User: A binder for this site has to accommodate greasy side chains, charged ones and exposed backbone, spread over a helix, a strand and a loop. What can a nanobody offer that mixture? The target is the hydrogenase maturation factor HypA from Eubacteriales.

Target sequence: MHELSITEHLLEYCLTKAAEQNAVKIRSVRLCIGALKGIVPECIQTYLDLLAEGTIAEGMQVQAKILPLKIRCKDCGRNSEISSRQLFCPHCKGLHLQILSGKEFYIDSLEVDIDGNQSLTSDHGME

Starting nanobody: QVQLQESGGGLVQAGGSLRLSCAASGNSISNYTMNWYRQAPGKEREFVAAIDAELITSYADSVKGRFTISRDNAKNTVYLQMNSLKPEDTAVYYCASSSTDYWGQGTQVTVSS

Reply: In the starting design, the nanobody's CDR2 pairs with the target strand at Leu110 and Val112, while CDR1 meets the target loop from Ser119 to His124. Numbering is sequential along each chain, with no antibody scheme. All structures and outcomes here are computed, with each mutation's effect judged from a prediction of the interface, not measured.

User: What happens in a trial of I56V and S58E, both in CDR2?

Reply: The variant is much less likely to bind, by the model. Ile56 packs against target Lys17, Leu110, Val112 and Leu120, and Ser58 hydrogen-bonds to the Val112 backbone. No reliable pose remains. Valine may underfill the space, or glutamate may put charge in greasy surroundings.

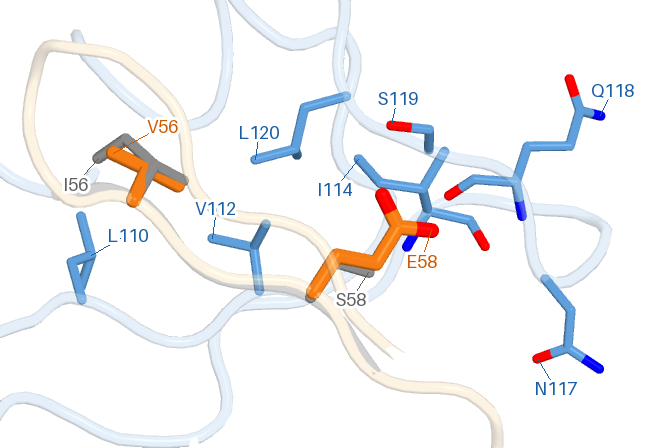
I56V and S58E overlaid on the earlier pose near target Leu110, Val112 and Leu120, with old side chains gray, new ones orange and target residues blue. The close-ups each come from a single predicted structure, whose polar contacts are dashed; the text follows the consensus of the predictions, so the two can differ.

User: And Y32F with T33S in CDR1?

Reply: The model finds binding far less likely and cannot place the variant confidently. Tyr32 rests on target His124, and Thr33 hydrogen-bonds to the Thr121 backbone. Losing only a hydroxyl and a methyl has an effect these contacts do not readily explain.

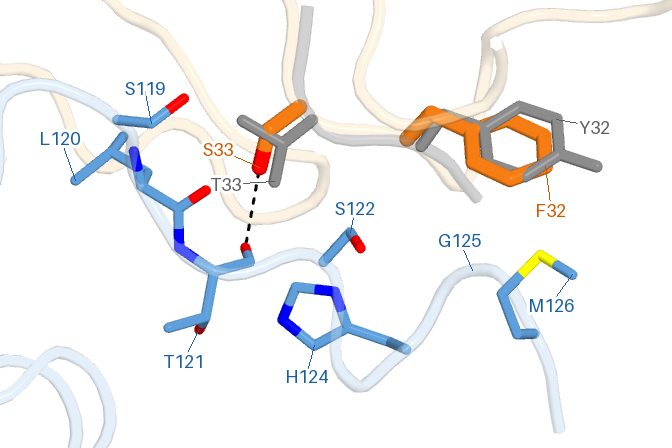
Y32F and T33S near target Thr121 and His124.

User: How about T57P and S99W?

Reply: Predicted binding becomes much less likely, with no dependable pose. Thr57 pairs its backbone with target Leu110 and Val112, while Ser99 in CDR3 has no steady contact. Proline lacks a backbone NH, so broken strand pairing is a plausible cause.

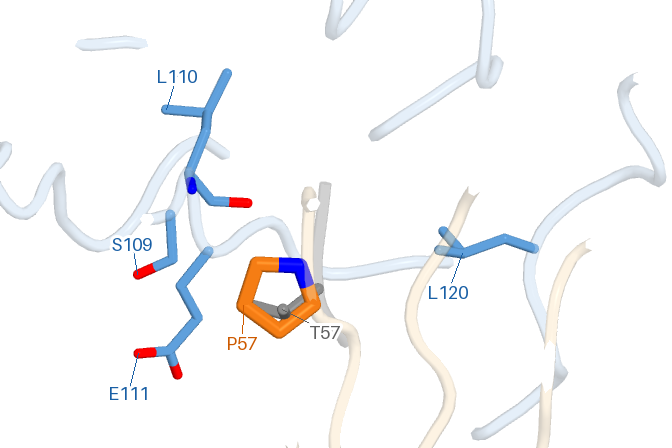
T57P overlaid on the earlier pose beside target Leu110 and Glu111.

User: What do L55I and S98A do?

Reply: This design is more likely to bind, by the model, and becomes the current lead. Leu55 packs on target Asp108, whereas Ile55 meets Tyr13, Ile107 and Leu110, keeping the backbone bond to Leu110. Position 98 goes from grazing target Ser122 to grazing Leu120. Binder Ala53 gains a backbone bond to target Asp123, though some packing on the loop disappears. Greasier neighbours should suit position 55, but neither mutation can be credited alone.

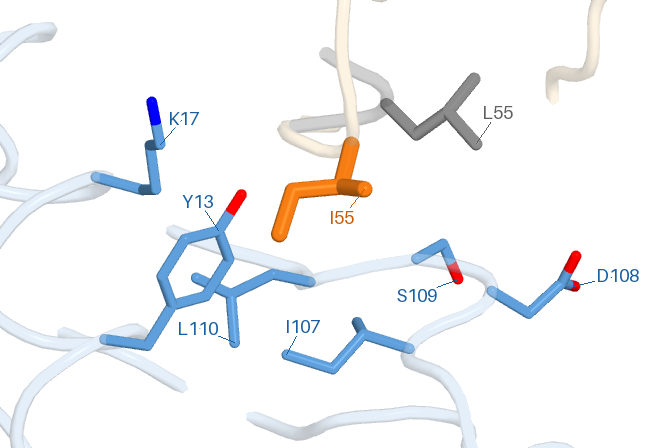
L55I among target Tyr13, Ile107, Asp108 and Leu110.

User: On that lead, what about A53P and S99Y?

Reply: The modelled chance of binding drops sharply, and no convincing pose emerges. Ala53 packs on target Asp123 and bonds to it through its backbone, while Ser99 only brushes Ser122. Proline could disrupt that bond, or tyrosine could crowd the loop.

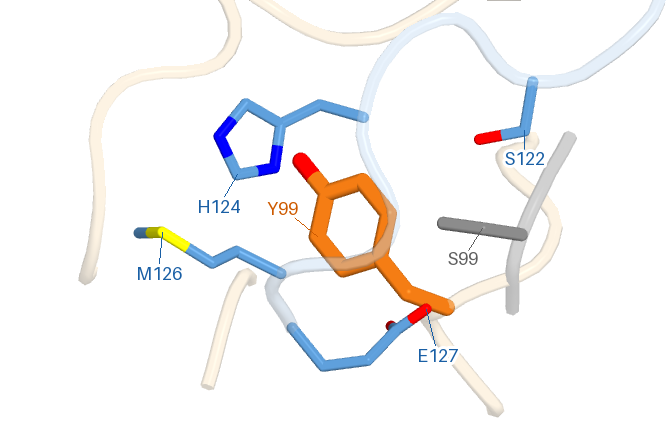
S99Y overlaid on the earlier pose near target Ser122 and His124.

User: And T33N with Y59F?

Reply: By the model, binding is more likely, so both mutations join L55I and S98A in the current lead. Thr33 hydrogen-bonds to target Asp123 and the Thr121 backbone. Asn33 instead bonds to the backbones of Ser122 and Asp123, packing on Leu120, Asp123 and His124. Binder Asn31 and Asn35 gain bonds to the loop as Ala53 loses its hold. Phe59 packs on target Glu111 just as tyrosine does. Asparagine's amide, both donor and acceptor, may suit the exposed backbone, though its contribution is not isolated.

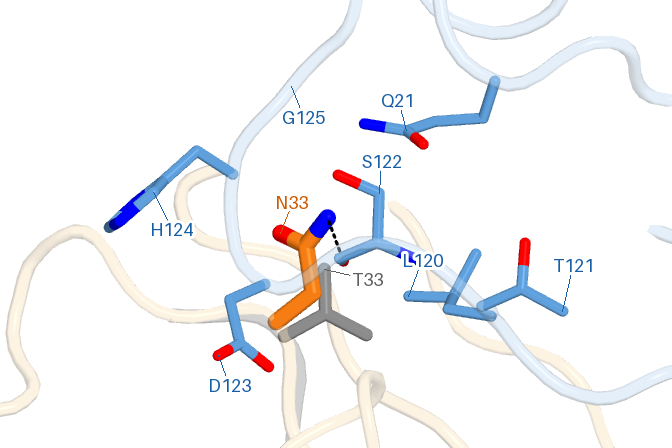
T33N beside target Leu120, Ser122, Asp123 and His124.

User: What comes of I56H and A98P?

Reply: The variant is far less likely to bind, in the prediction, and docks differently. Ile56 sits against target Lys17, Gln21, Leu110 and Val112, and Ala98 packs on the loop with a backbone bond to Asp123. Now His56 merely grazes target Leu95, and the Pro98 backbone bonds to Lys103. A polar ring and a restricted backbone may each fit the original site poorly.

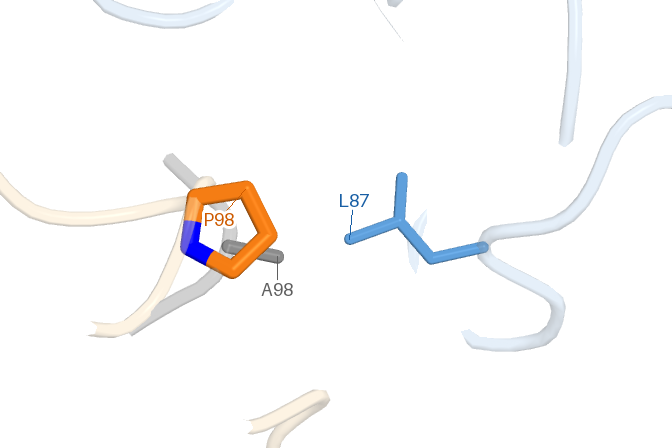
A98P near target Leu87, with the old binder laid onto the new pose.

User: How do Y32D and D52K fare?

Reply: They make binding much less likely, by the model. Tyr32 packs on target Asp123 and His124, but Asp32 makes no steady contact. Asp52 hydrogen-bonds to target Gln21, whereas Lys52 only skims Gln21 and Ile114. The pose shifts and other CDR1 bonds vanish, perhaps because these side chains help position their neighbours.

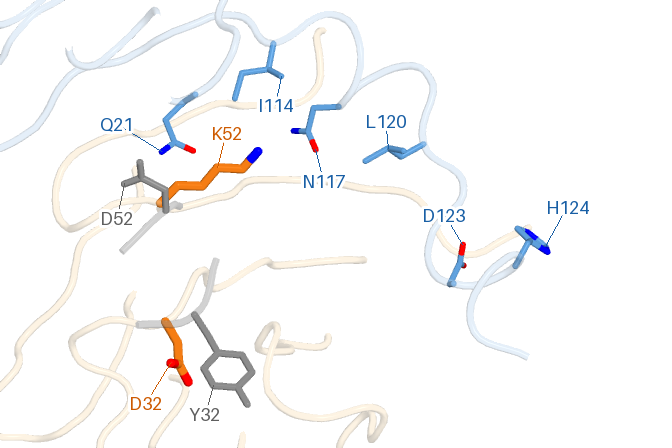
Y32D and D52K near target Gln21, Asp123 and His124.

User: And I51L with S99R?

Reply: Binding looks far less likely to the model, which settles on no pose. Ile51 hardly touches target Leu120, while Ser99 in this lead bonds to Asp123 through both backbone and side chain. Arginine complements that charge but may be too long; leucine could also disturb CDR2's shape.

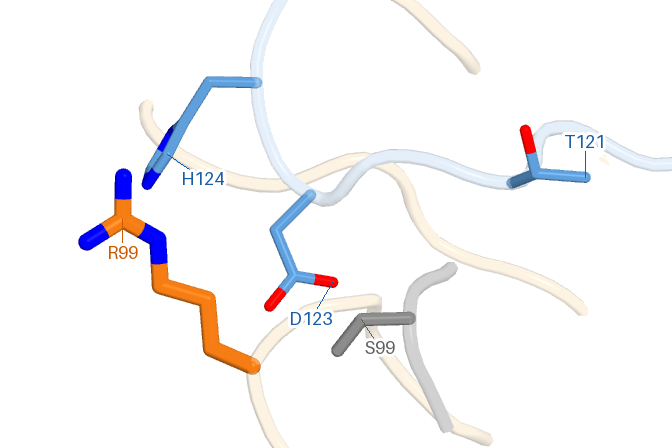
S99R overlaid on the earlier pose near target Asp123 and His124.

User: What about D52P and T57Y?

Reply: The computed likelihood of binding falls steeply, leaving no trustworthy pose. Proline cannot reproduce Asp52's side-chain bond to target Gln21. Tyrosine could keep Thr57's backbone pairing, but probably not its additional bond to the target's Leu110 backbone.

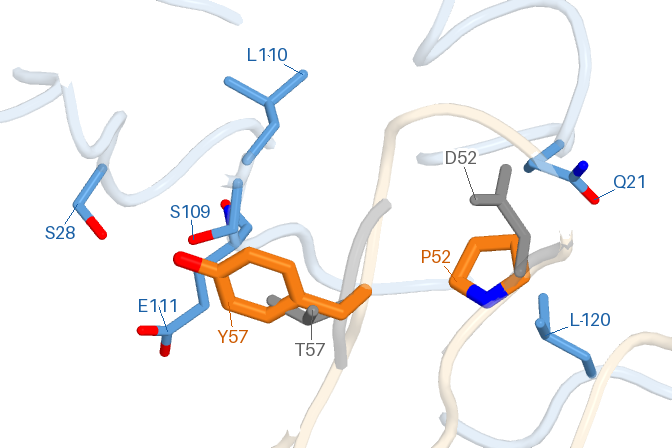
D52P and T57Y overlaid on the earlier pose near target Gln21 and Leu110.

User: How does a trial of I56Y and S58W go?

Reply: This variant is much less likely to bind, by the model, and has no reliable placement. Ile56 lies between the target's helix and strand, and Ser58 bonds to the backbones of target Val112 and Gln118. Aromatic rings probably need more room than these positions offer.

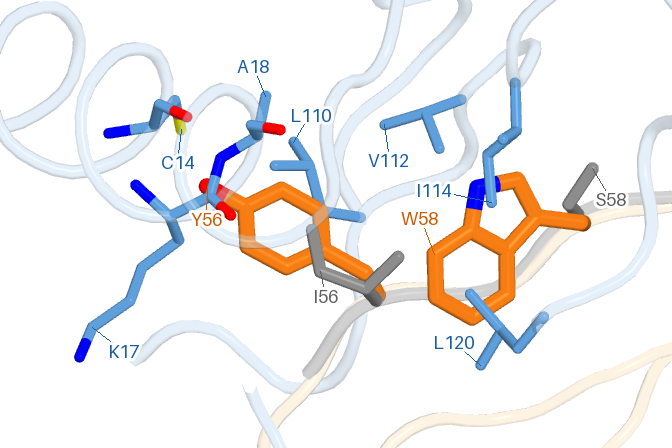
I56Y and S58W overlaid on the earlier pose near target Lys17, Val112 and Ile114.

User: And N35S with F59K?

Reply: The model rates binding less likely. Lys59 keeps the packing on target Glu111 and adds a salt bridge. However, Asn35's bond to the target's Leu120 backbone gives way to Ser35 brushing Ser119, and other CDR1 contacts are lost. Serine may be too short, and a new salt bridge does not guarantee a gain.

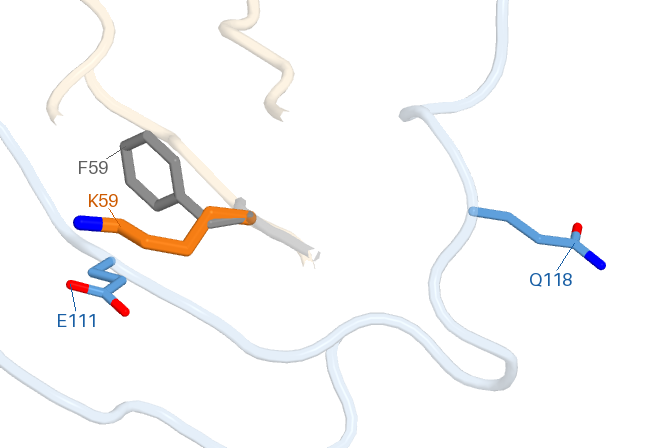
F59K near target Glu111 and Gln118.

User: What follows from D52E and F59L?

Reply: A far lower predicted chance of binding, with no settled pose. Asp52 bonds to target Gln21, and Phe59 lies against Glu111. Glutamate keeps the charge but may overreach, while leucine loses the flat ring. The contacts cannot say which matters.

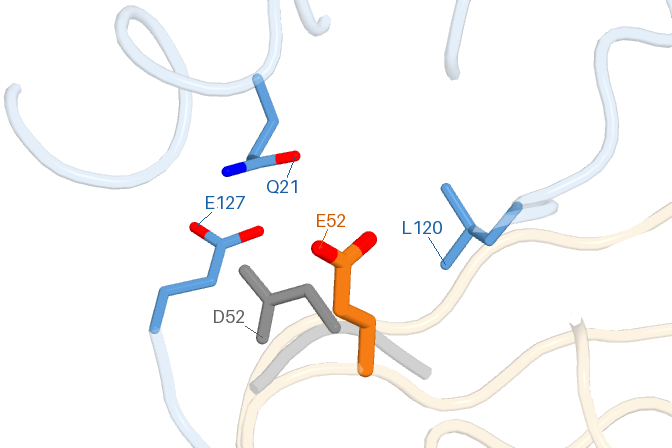
D52E near target Gln21 and Leu120.

User: And N33S with F59N?

Reply: These leave the design less likely to bind, by the model. Ser33 only grazes target Ser122 and Met126, giving up Asn33's backbone bonds, and binder Asn31 and Tyr32 also lose their contacts. Asn59 trades packing on target Glu111 for a hydrogen bond. The pattern suggests that position 33 helps seat CDR1.

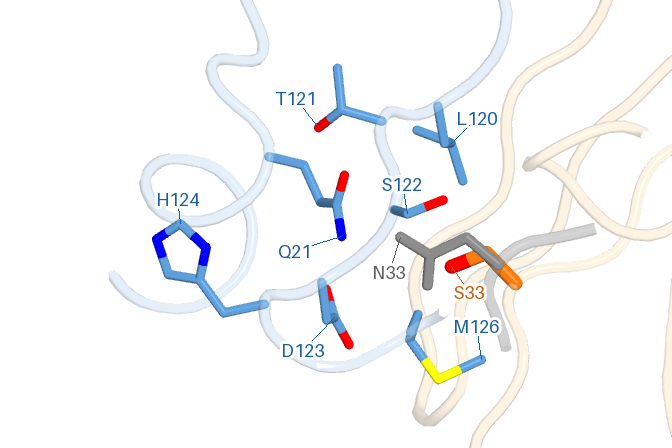
N33S near target Ser122, Asp123 and Met126.

User: What do Y32E and D52W do?

Reply: Binding becomes much less likely in the model, and the pose is unresolved. Glutamate replaces the ring that packs on target Asp123 and His124, possibly repelling the aspartate. Tryptophan may be too bulky for Asp52's place against target Gln21.

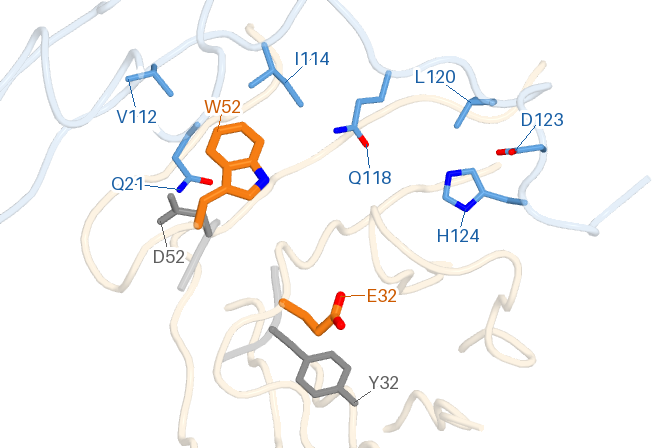
Y32E and D52W near target Gln21, Asp123 and His124.

User: How about I55L and T57I?

Reply: The pair lowers the modelled likelihood of binding. Strand pairing survives, and Leu55 keeps Ile55's packing on target Tyr13, Ile107 and Leu110, though not Lys17. That greasy patch therefore accepts either isomer. Ile57 packs on target Ser109 and Glu111 but lacks threonine's extra bond to Leu110, and CDR1 loses contacts with His124. The missing hydroxyl may contribute.

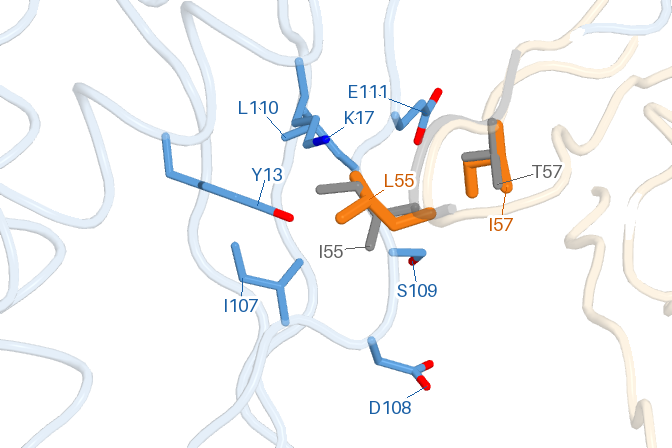
I55L and T57I near target Tyr13, Ile107, Leu110 and Glu111.

User: And N31F with D52G?

Reply: By the model, this variant is far less likely to bind, with no credible pose. Asn31 reaches target His124 through its backbone, which phenylalanine could in principle still do. Glycine removes the side chain that bonds to target Gln21 and may loosen CDR2.

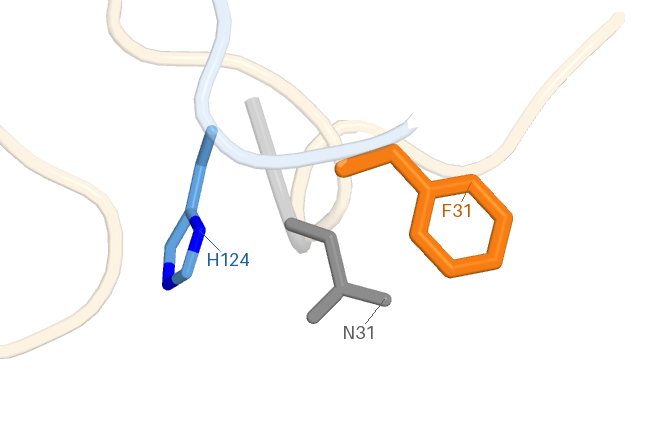
N31F beside target His124.

User: What about Y32R and I56R?

Reply: The predicted odds of binding are much lower, and no pose holds. Arginine replaces both Tyr32's ring against target His124 and Ile56's compact packing. At position 56, it would probably put positive charge beside target Lys17 and greasy Leu110 and Val112.

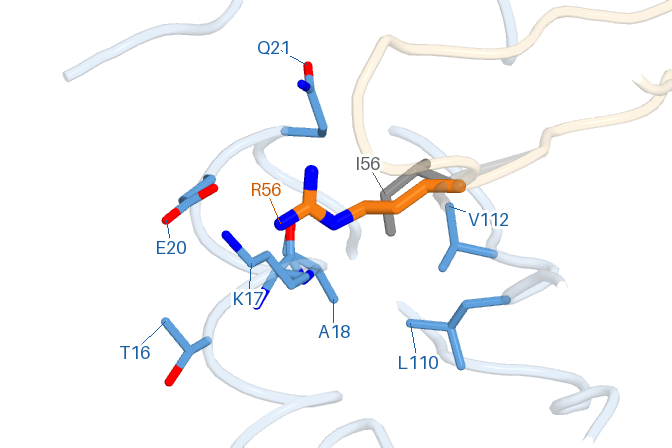
I56R overlaid on the earlier pose near target Lys17, Leu110 and Val112.

User: And S58D with S97Q?

Reply: The model makes binding far less likely and gives no firm pose. Ser58 bonds to backbone at target Val112 and Gln118, and Ser97 bonds to target Asp123. Aspartate normally cannot donate a hydrogen bond as serine does, and glutamine may be too long.

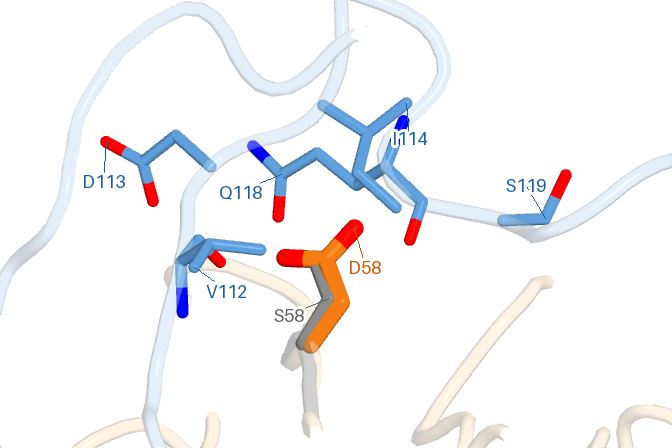
S58D overlaid on the earlier pose near target Val112, Ile114 and Gln118.

User: Which design comes out best, and what does this target want?

Reply: The best carries T33N, L55I, Y59F and S98A. It is more likely to bind than the start, by the model, with a moderately confident interface.

Final sequence: QVQLQESGGGLVQAGGSLRLSCAASGNSISNYNMNWYRQAPGKEREFVAAIDAEIITSFADSVKGRFTISRDNAKNTVYLQMNSLKPEDTAVYYCASASTDYWGQGTQVTVSS

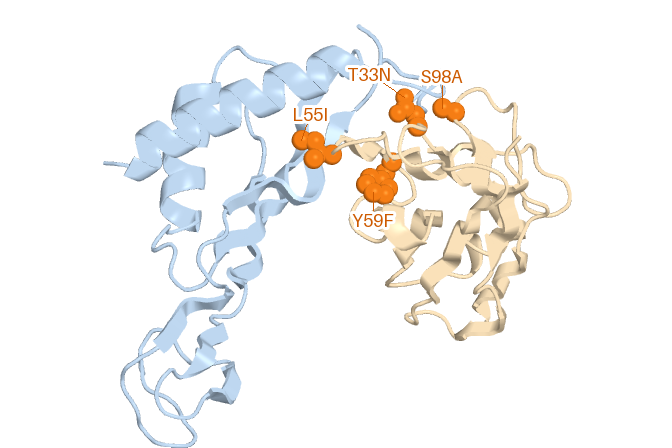
The final complex, with the target pale blue, the binder pale orange and side chains that differ from the start as orange spheres.

Because mutations come in pairs, preferences at single positions remain inferences. Along the target strand, the predictions favor CDR2 backbone pairing with Leu110 and Val112, supported by binder Ile55 and Ile56 for compact greasy packing, Thr57 and Ser58 for small hydroxyls, and Phe59 against target Glu111. At the helix, they favor short Asp52 against target Gln21. Binder Glu54 and Lys64 keep untested salt bridges to target Lys17 and Asp113.

At the target loop, the predictions favor binder Tyr32 for packing, Asn33 and Asn35 for bonds to backbone, and small side chains at 97 to 99 around target Asp123. They disfavor proline at these contacts, bulk or charge at binder positions 56 and 58, charge at 32, large residues at 99, and every tested pair that replaces Asp52.